Scientist: A tyrosine juts from a helix of our target, next to a tryptophan. The protein is a Zn/Mn-family solute-binding protein of a metal ABC transporter from Secundilactobacillus, possibly just one domain of it.

The target sequence: MVLTGCTNTKSTTRSAATHKIHVVTSLDFYGETAKAVLGDKGTVKSIINSPSMDPHEYEATTKTAKIVSDADVIIYNGLGYDTWMTRIATDTTHTTKINVGQTVMGKPVDANQHIWYNLKTMPKLANYLVKKICKTSASK

The starting design, an 83-residue minibinder: GPVRLEPLKPKAMRPLYEPPPEEDIREAIEENEEVIEEAKREGELAPYVEAVDRFLEEMEREATRRYPEVRREFRELRRRLRE

A model of the two together, with the target as the first chain:
Amino acid sequence: MVLTGCTNTKSTTRSAATHKIHVVTSLDFYGETAKAVLGDKGTVKSIINSPSMDPHEYEATTKTAKIVSDADVIIYNGLGYDTWMTRIATDTTHTTKINVGQTVMGKPVDANQHIWYNLKTMPKLANYLVKKICKTSASK
Amino acid sequence: GPVRLEPLKPKAMRPLYEPPPEEDIREAIEENEEVIEEAKREGELAPYVEAVDRFLEEMEREATRRYPEVRREFRELRRRLRE
Repeated sequence: MVLTGCTNTKSTTRSAATHKIHVVTSLDFYGETAKAVLGDKGTVKSIINSPSMDPHEYEATTKTAKIVSDADVIIYNGLGYDTWMTRIATDTTHTTKINVGQTVMGKPVDANQHIWYNLKTMPKLANYLVKKICKTSASK
Repeated sequence: GPVRLEPLKPKAMRPLYEPPPEEDIREAIEENEEVIEEAKREGELAPYVEAVDRFLEEMEREATRRYPEVRREFRELRRRLRE
């Protein structure tokens, strides 16, 4: 199975001013979806990215806040799951914020927060990312 | 063009986190059954069967670490996936 991501029939390595999109995700599995969509058009960093990190006990540091505030796009679960990221997102004004639970899945704030167990979550996120940050057409 | 699914990732579901409560797992099973049945009705499931099966297998593996009783429900859903 293959996602159709940010494809560009023009060579991106030959453009005089090629922008790299810096994406930060709260959780590793959102990062994997973002990488699949972006391909070579950006970088993806996931804050919680190892078995030893406990999302329920994670406390964001000043370093984490800087990483998030420097990103072009941030992707997080929402729904009360990763509130440390939600708080950082509130303090940033120029970063595109993608709340997967509410914005992508349309869930109310008190919904089941474990949405990565839903088959639609990653496809909907991928489609949203393509439309939000990867469009090749002049639309607005 | 249409968005195709990437392979759902076993690594991303490994125990970085506590397993969800059983109620949330059962809700997800029901939601996924609805997704699968709708995709079948619309004739859109066939290109995704292997990816969906891998996703359900990983979900089953993680969920049964704490709730072995949900294994039967996952096996039934995976069986119906190929009907």

Colleague: That tyrosine is the target's Y117. The binder lays a long loop and two helices around it and nearby L119. All structures and effects here are computed predictions, judged at the interface, rather than measurements.

Scientist: Substitutions are in the binder, and the residues they touch belong to the target. The first round is Y48F+M59Y. Y48, in a loop, has no steady contact, and M59, in helix 2, rests on Y117. What happens?

Colleague: Predicted affinity falls. F48 reaches P123 and A126, and Y59 hydrogen-bonds to the W116 backbone, but the binder shifts and loses contacts near its N-terminus. Those losses may outweigh the gains.

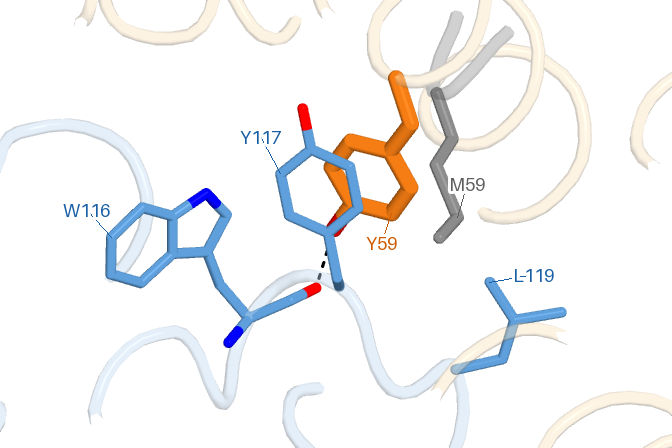
M59Y beside target W116, Y117 and L119, with the old side chain gray, the new one orange and target residues blue. Dashes in these pictures mark polar contacts in a single prediction; the discussion ignores those that don't recur across predictions.

Scientist: What about R4E+A28L? R4, in the long loop, touches V2, while A28, in helix 1, sits against Y117.

Colleague: Computed binding goes down sharply. E4 only grazes A36, and L28 still meets Y117. Leucine may be too bulky there and displace the binder, though the charge reversal could also contribute.

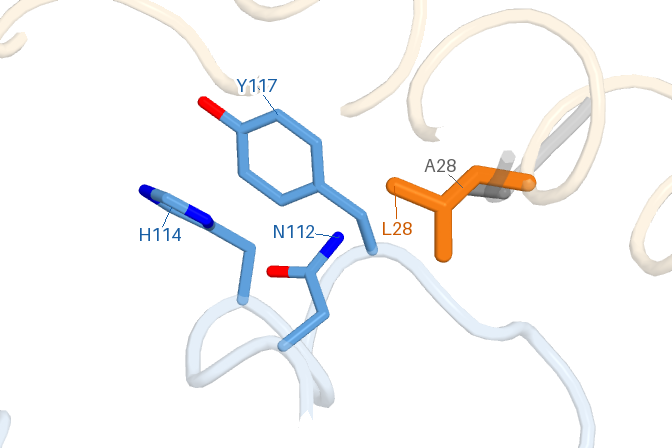
A28L with target N112, H114 and Y117.

Scientist: And R4N+A51V? R4 again starts on V2, and A51, in helix 2, has no regular partner.

Colleague: That scores below the incumbent, still the starting design. N4 and V51 merely brush A36 and T33, probably too little to repay the loop contacts lost as the binder moves.

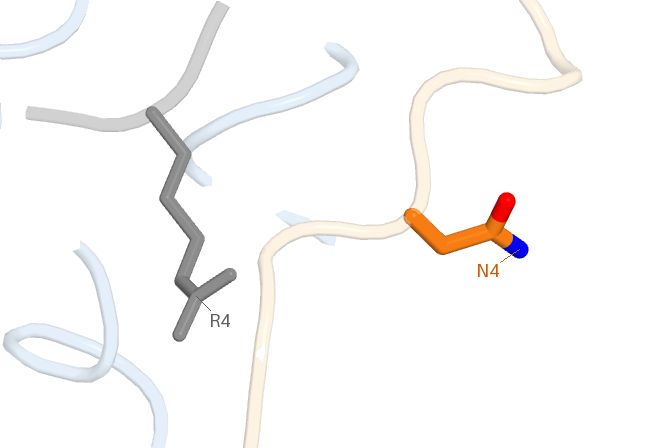
R4N, with the old binder overlaid on the new pose and no target residue near enough to draw.

Scientist: Next is L5Y+P7L, both in the long loop. L5 lies on P123, and P7 hardly reaches M1.

Colleague: Predicted affinity rises, making this the incumbent. Y5 only skims P123, but L7 settles on A126, and the repositioned binder adds a hydrogen bond from its E62 to Y117. Exchanging proline for a hydrophobic residue may let the loop seat better, although neither substitution is isolated.

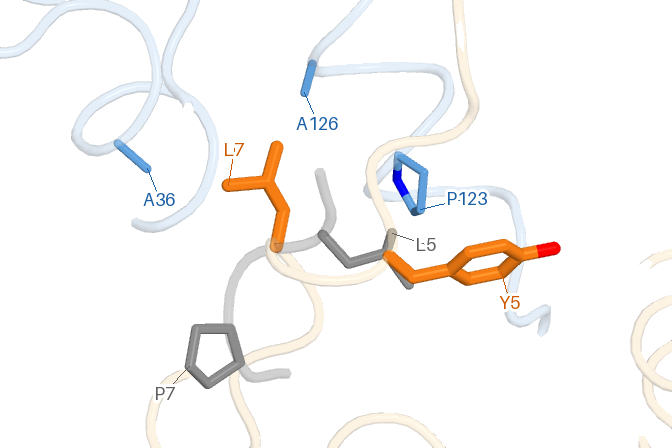
L5Y+P7L near target A36, P123 and A126, with the old binder overlaid on the new pose.

Scientist: How does P21S+E62P fare? Loop residue P21 touches H114, and E62, in helix 2, has that bond to Y117.

Colleague: It is predicted to be harmless, with no gain, so the incumbent stays. Neither new residue keeps a steady contact. The binder's P10 moves onto Y117 and L119, perhaps compensating.

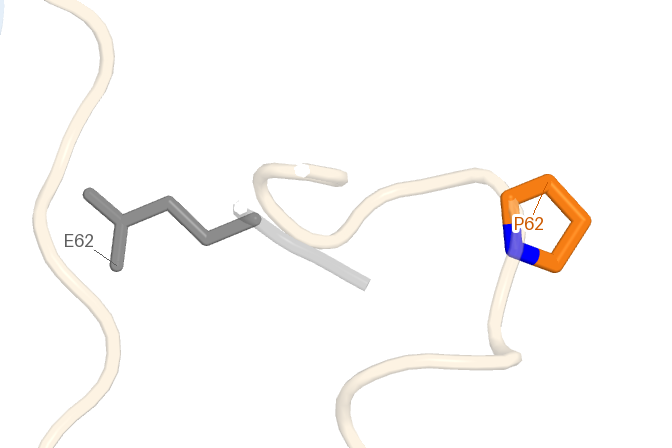
E62P, with the old binder overlaid on the new pose and no target residue within drawing range.

Scientist: Take V35M+F55M. V35, in helix 1, covers L119 and K120, and F55, in helix 2, covers Y117 and L119.

Colleague: The pair is expected to reduce affinity. M35 keeps only K120 and M55 only L119, and the salt bridge from the binder's E38 to K120 disappears. Flexible methionines probably fit this patch less snugly than a branched side chain and a ring.

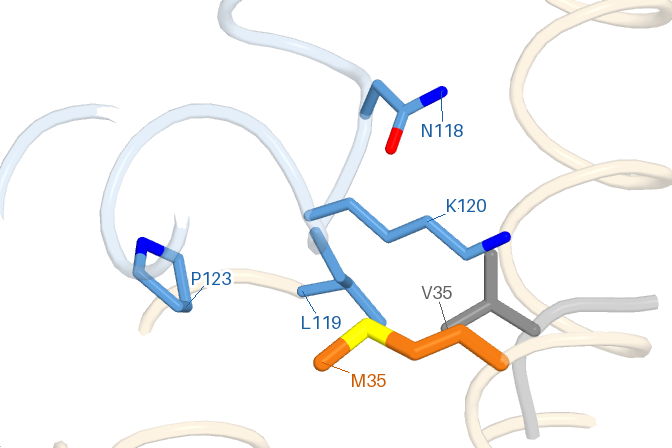
V35M with target N118, L119, K120 and P123.

Scientist: What does P15R+L16R do in the long loop? P15 just grazes P51, and L16 now leans on W116.

Colleague: Computed binding goes up, and both are carried forward. R15 has no stable partner and R16 scarcely meets P51, so their own contacts don't explain it. The benefit may be indirect, since the binder's Y17 now hydrogen-bonds to the target's D28 and lies against F29.

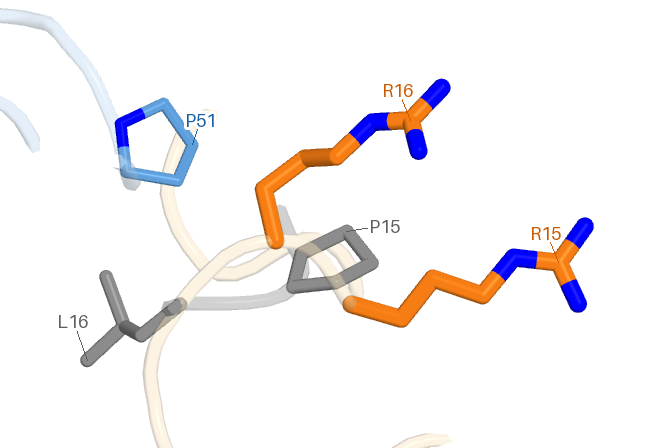
P15R+L16R near target P51, with the old binder overlaid on the new pose.

Scientist: Then L7P+V52I. L7 currently touches L3, and V52, in helix 2, touches L119.

Colleague: It scores level with the incumbent, which is retained. Both P7 and I52 contact L119, while other loop contacts are exchanged. Leucine at 7 appears dispensable in this setting, and position 52 seems to accept a little more bulk.

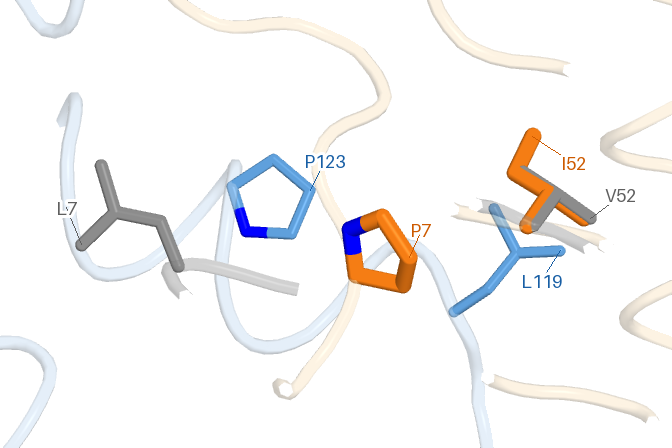
L7P+V52I near target L119 and P123, with the old binder overlaid on the new pose.

Scientist: Consider Y17R+P20V, also in the loop. Y17 has its contacts with D28 and F29, and P20 rests on H114 and Y117.

Colleague: This is predicted to be helpful and becomes the incumbent. R17 forms a backbone-to-backbone hydrogen bond with P51 and lies against S52, while V20 keeps proline's partners. The binder's L8, K11 and A12 gain L119, E32 and W116 respectively, so the pair probably helps by reseating the loop.

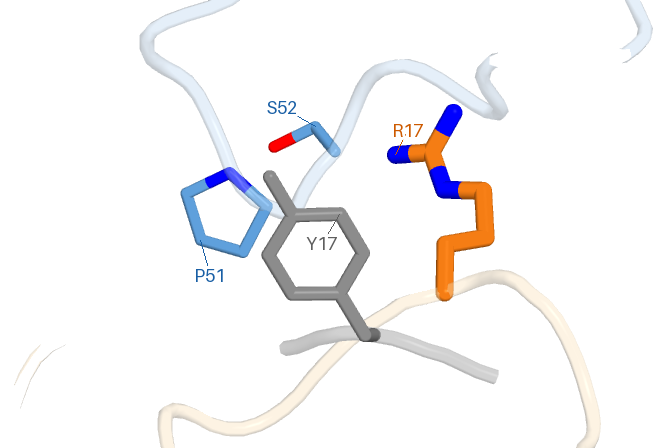
Y17R beside target P51 and S52, with the old binder overlaid on the new pose.

Scientist: What of K9H+E31W? Loop residue K9 lies against the target's E32. E31, in helix 1, makes a salt bridge with K107 and a hydrogen bond to N118.

Colleague: Predicted affinity is essentially unchanged, and neither is kept. H9 hydrogen-bonds to E32, T33 and the F29 backbone, while W31 trades the polar links for packing on N112, I115 and N118. Gains and losses may cancel.

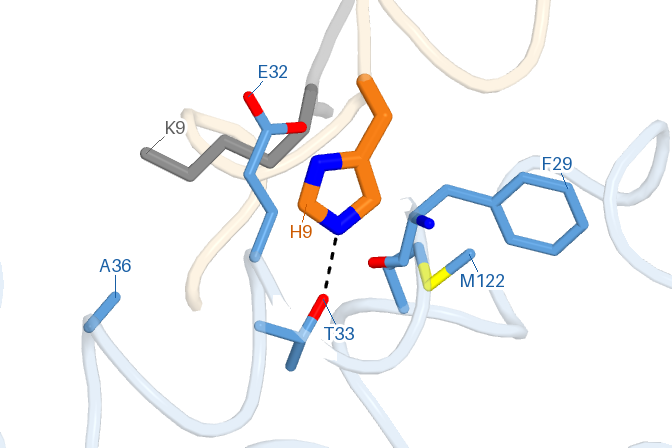
K9H with target F29, E32, T33, A36 and M122.

Scientist: Now K9H+F55P, starting from K9 on E32 and F55 on Y117 and L119.

Colleague: That is predicted to be harmful. The binder shifts, and neither H9 nor P55 holds a contact. Proline removes the aromatic ring and likely distorts helix 2. It is the stronger suspect, since K9H was tolerated alongside E31W.

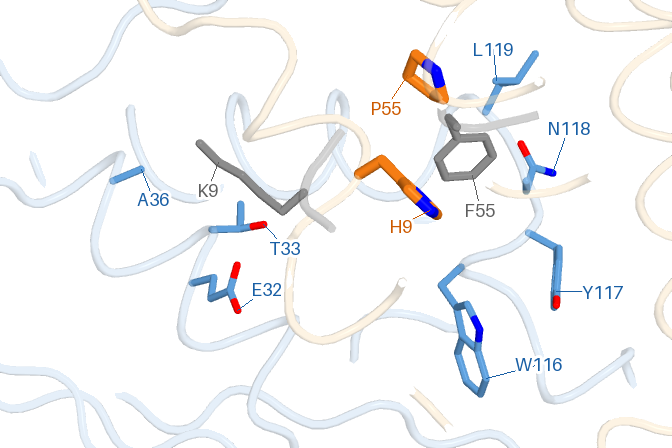
F55P+K9H near target E32, T33, W116, Y117 and L119.

Scientist: And R16Q+N32G? R16 now sits on P51. The binder's N32, in helix 1, hydrogen-bonds to the backbones of Y117 and L119 and presses against N118 and L119.

Colleague: It scores far below the incumbent. Q16 loses its footing, G32 hardly reaches L119, and the binder's R17 loses its backbone bond. Glycine cannot replace asparagine's amide, which plausibly holds helix 1 in register, though R16Q may share the cost.

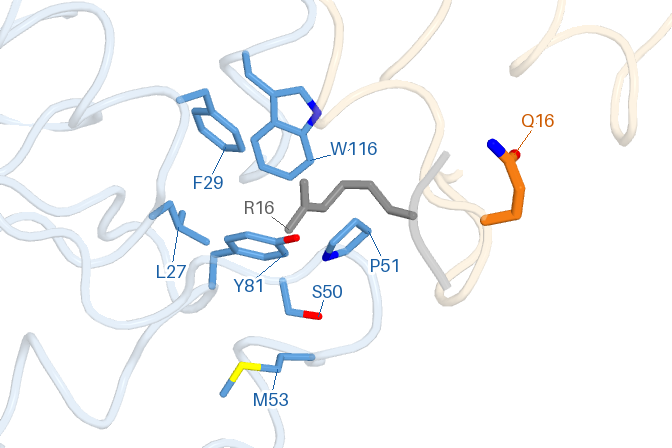
R16Q with target F29, S50, P51, M53 and W116.

Scientist: How about V20G+D24S? V20 covers H114 and Y117, and D24, in helix 1, hydrogen-bonds to N112 and H114.

Colleague: Computed binding goes down steeply. S24 still bonds to both partners, but G20 makes no lasting contact, and the loop slips off L119 and E32. Proline and valine both fill position 20, so removing that side chain is a likely cause. Losing aspartate's charge may matter too.

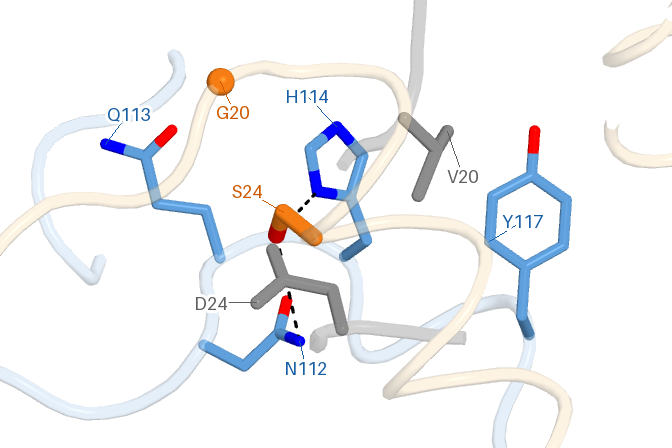
V20G+D24S with target N112, Q113, H114 and Y117.

Scientist: What follows from K9R+K11V? K9 touches E32, and K11 lies across the target's D28, F29 and E32, with its backbone bonded to E32.

Colleague: Predicted affinity falls. R9 finds no steady partner, and V11 retains only F29. A long, positive lysine at 11 probably suits that acidic patch better than a short, nonpolar valine.

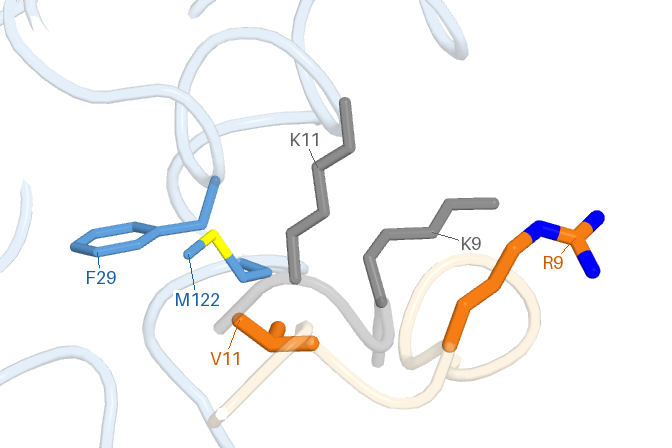
K9R+K11V near target F29 and M122, with the old binder overlaid on the new pose.

Scientist: Take R4F+E18F, both in the loop. R4 now only brushes P123. E18 nestles among D54, H56 and Y81, hydrogen-bonding to Y81 and H114.

Colleague: The pair is expected to reduce affinity greatly. F4 remains marginal, while F18 leaves the polar pocket for M53. The likely cost is the carboxylate, whose hydrogen bonds a phenyl ring cannot make.

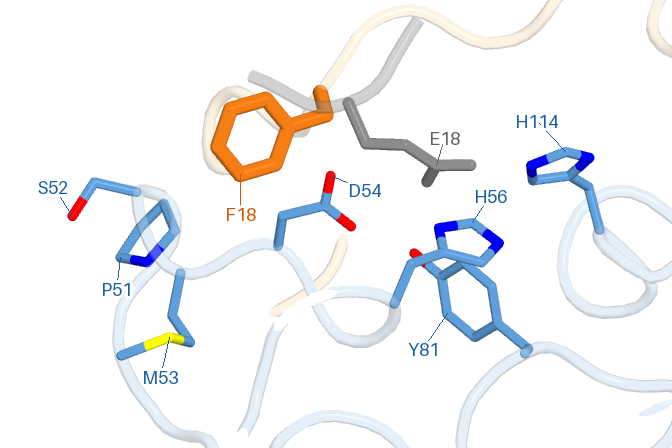
E18F with target M53, D54, H56, Y81 and H114.

Scientist: And E18S+N32M? E18 starts in that pocket, and N32 has its bonds to the Y117 and L119 backbones.

Colleague: Predicted affinity falls a long way. S18 bonds only to D54, and M32 just packs against L119. Serine seems too short to reach Y81 and H114, and methionine lacks the amide. Their separate costs are unknown.

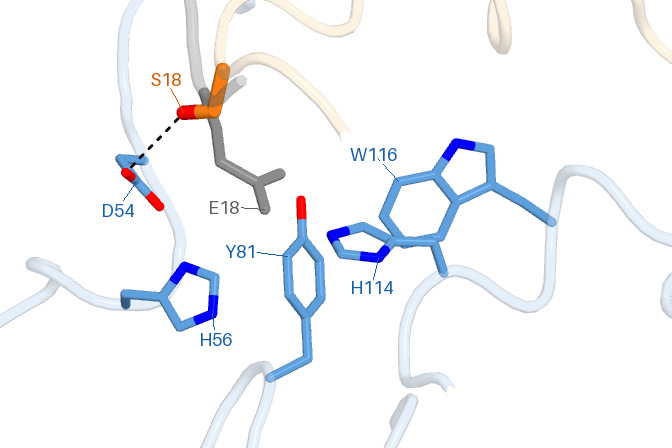
E18S with target D54, H56, Y81, H114 and W116.

Scientist: Which design comes out best overall?

Colleague: The one combining L5Y+P7L, P15R+L16R and Y17R+P20V. Its interface is confidently modelled, and its predicted affinity is far above the starting design's.

Its sequence: GPVRYELLKPKAMRRRREPVPEEDIREAIEENEEVIEEAKREGELAPYVEAVDRFLEEMEREATRRYPEVRREFRELRRRLRE

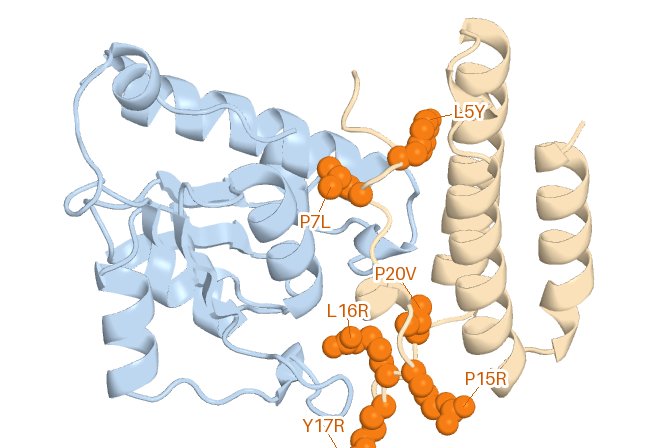
The whole final complex, with the target pale blue, the binder pale orange and side chains that differ from the start as orange spheres.

Scientist: So what does this target want from a binder?

Colleague: The predictions favor hydrophobic cover for the target's Y117 and L119, supplied by the binder's V20, small A28, V35, I36, V52, aromatic F55 and M59. They favor precise polar anchors around it: an amide at binder position 32 for the target's backbone, glutamate at 18 for Y81 and H114, and lysine at 11 for the acidic patch. Aspartate at 24, by N112 and H114, is worth retaining.

The long loop offers the most room for predicted improvement, apparently through how it seats against F29, P51 and W116. The predictions disfavor glycine at 20 or 32, extra bulk at 28, methionine or proline at 55, and shortened or nonpolar replacements for the anchors. Because every substitution comes paired with another, each of these preferences is an inference.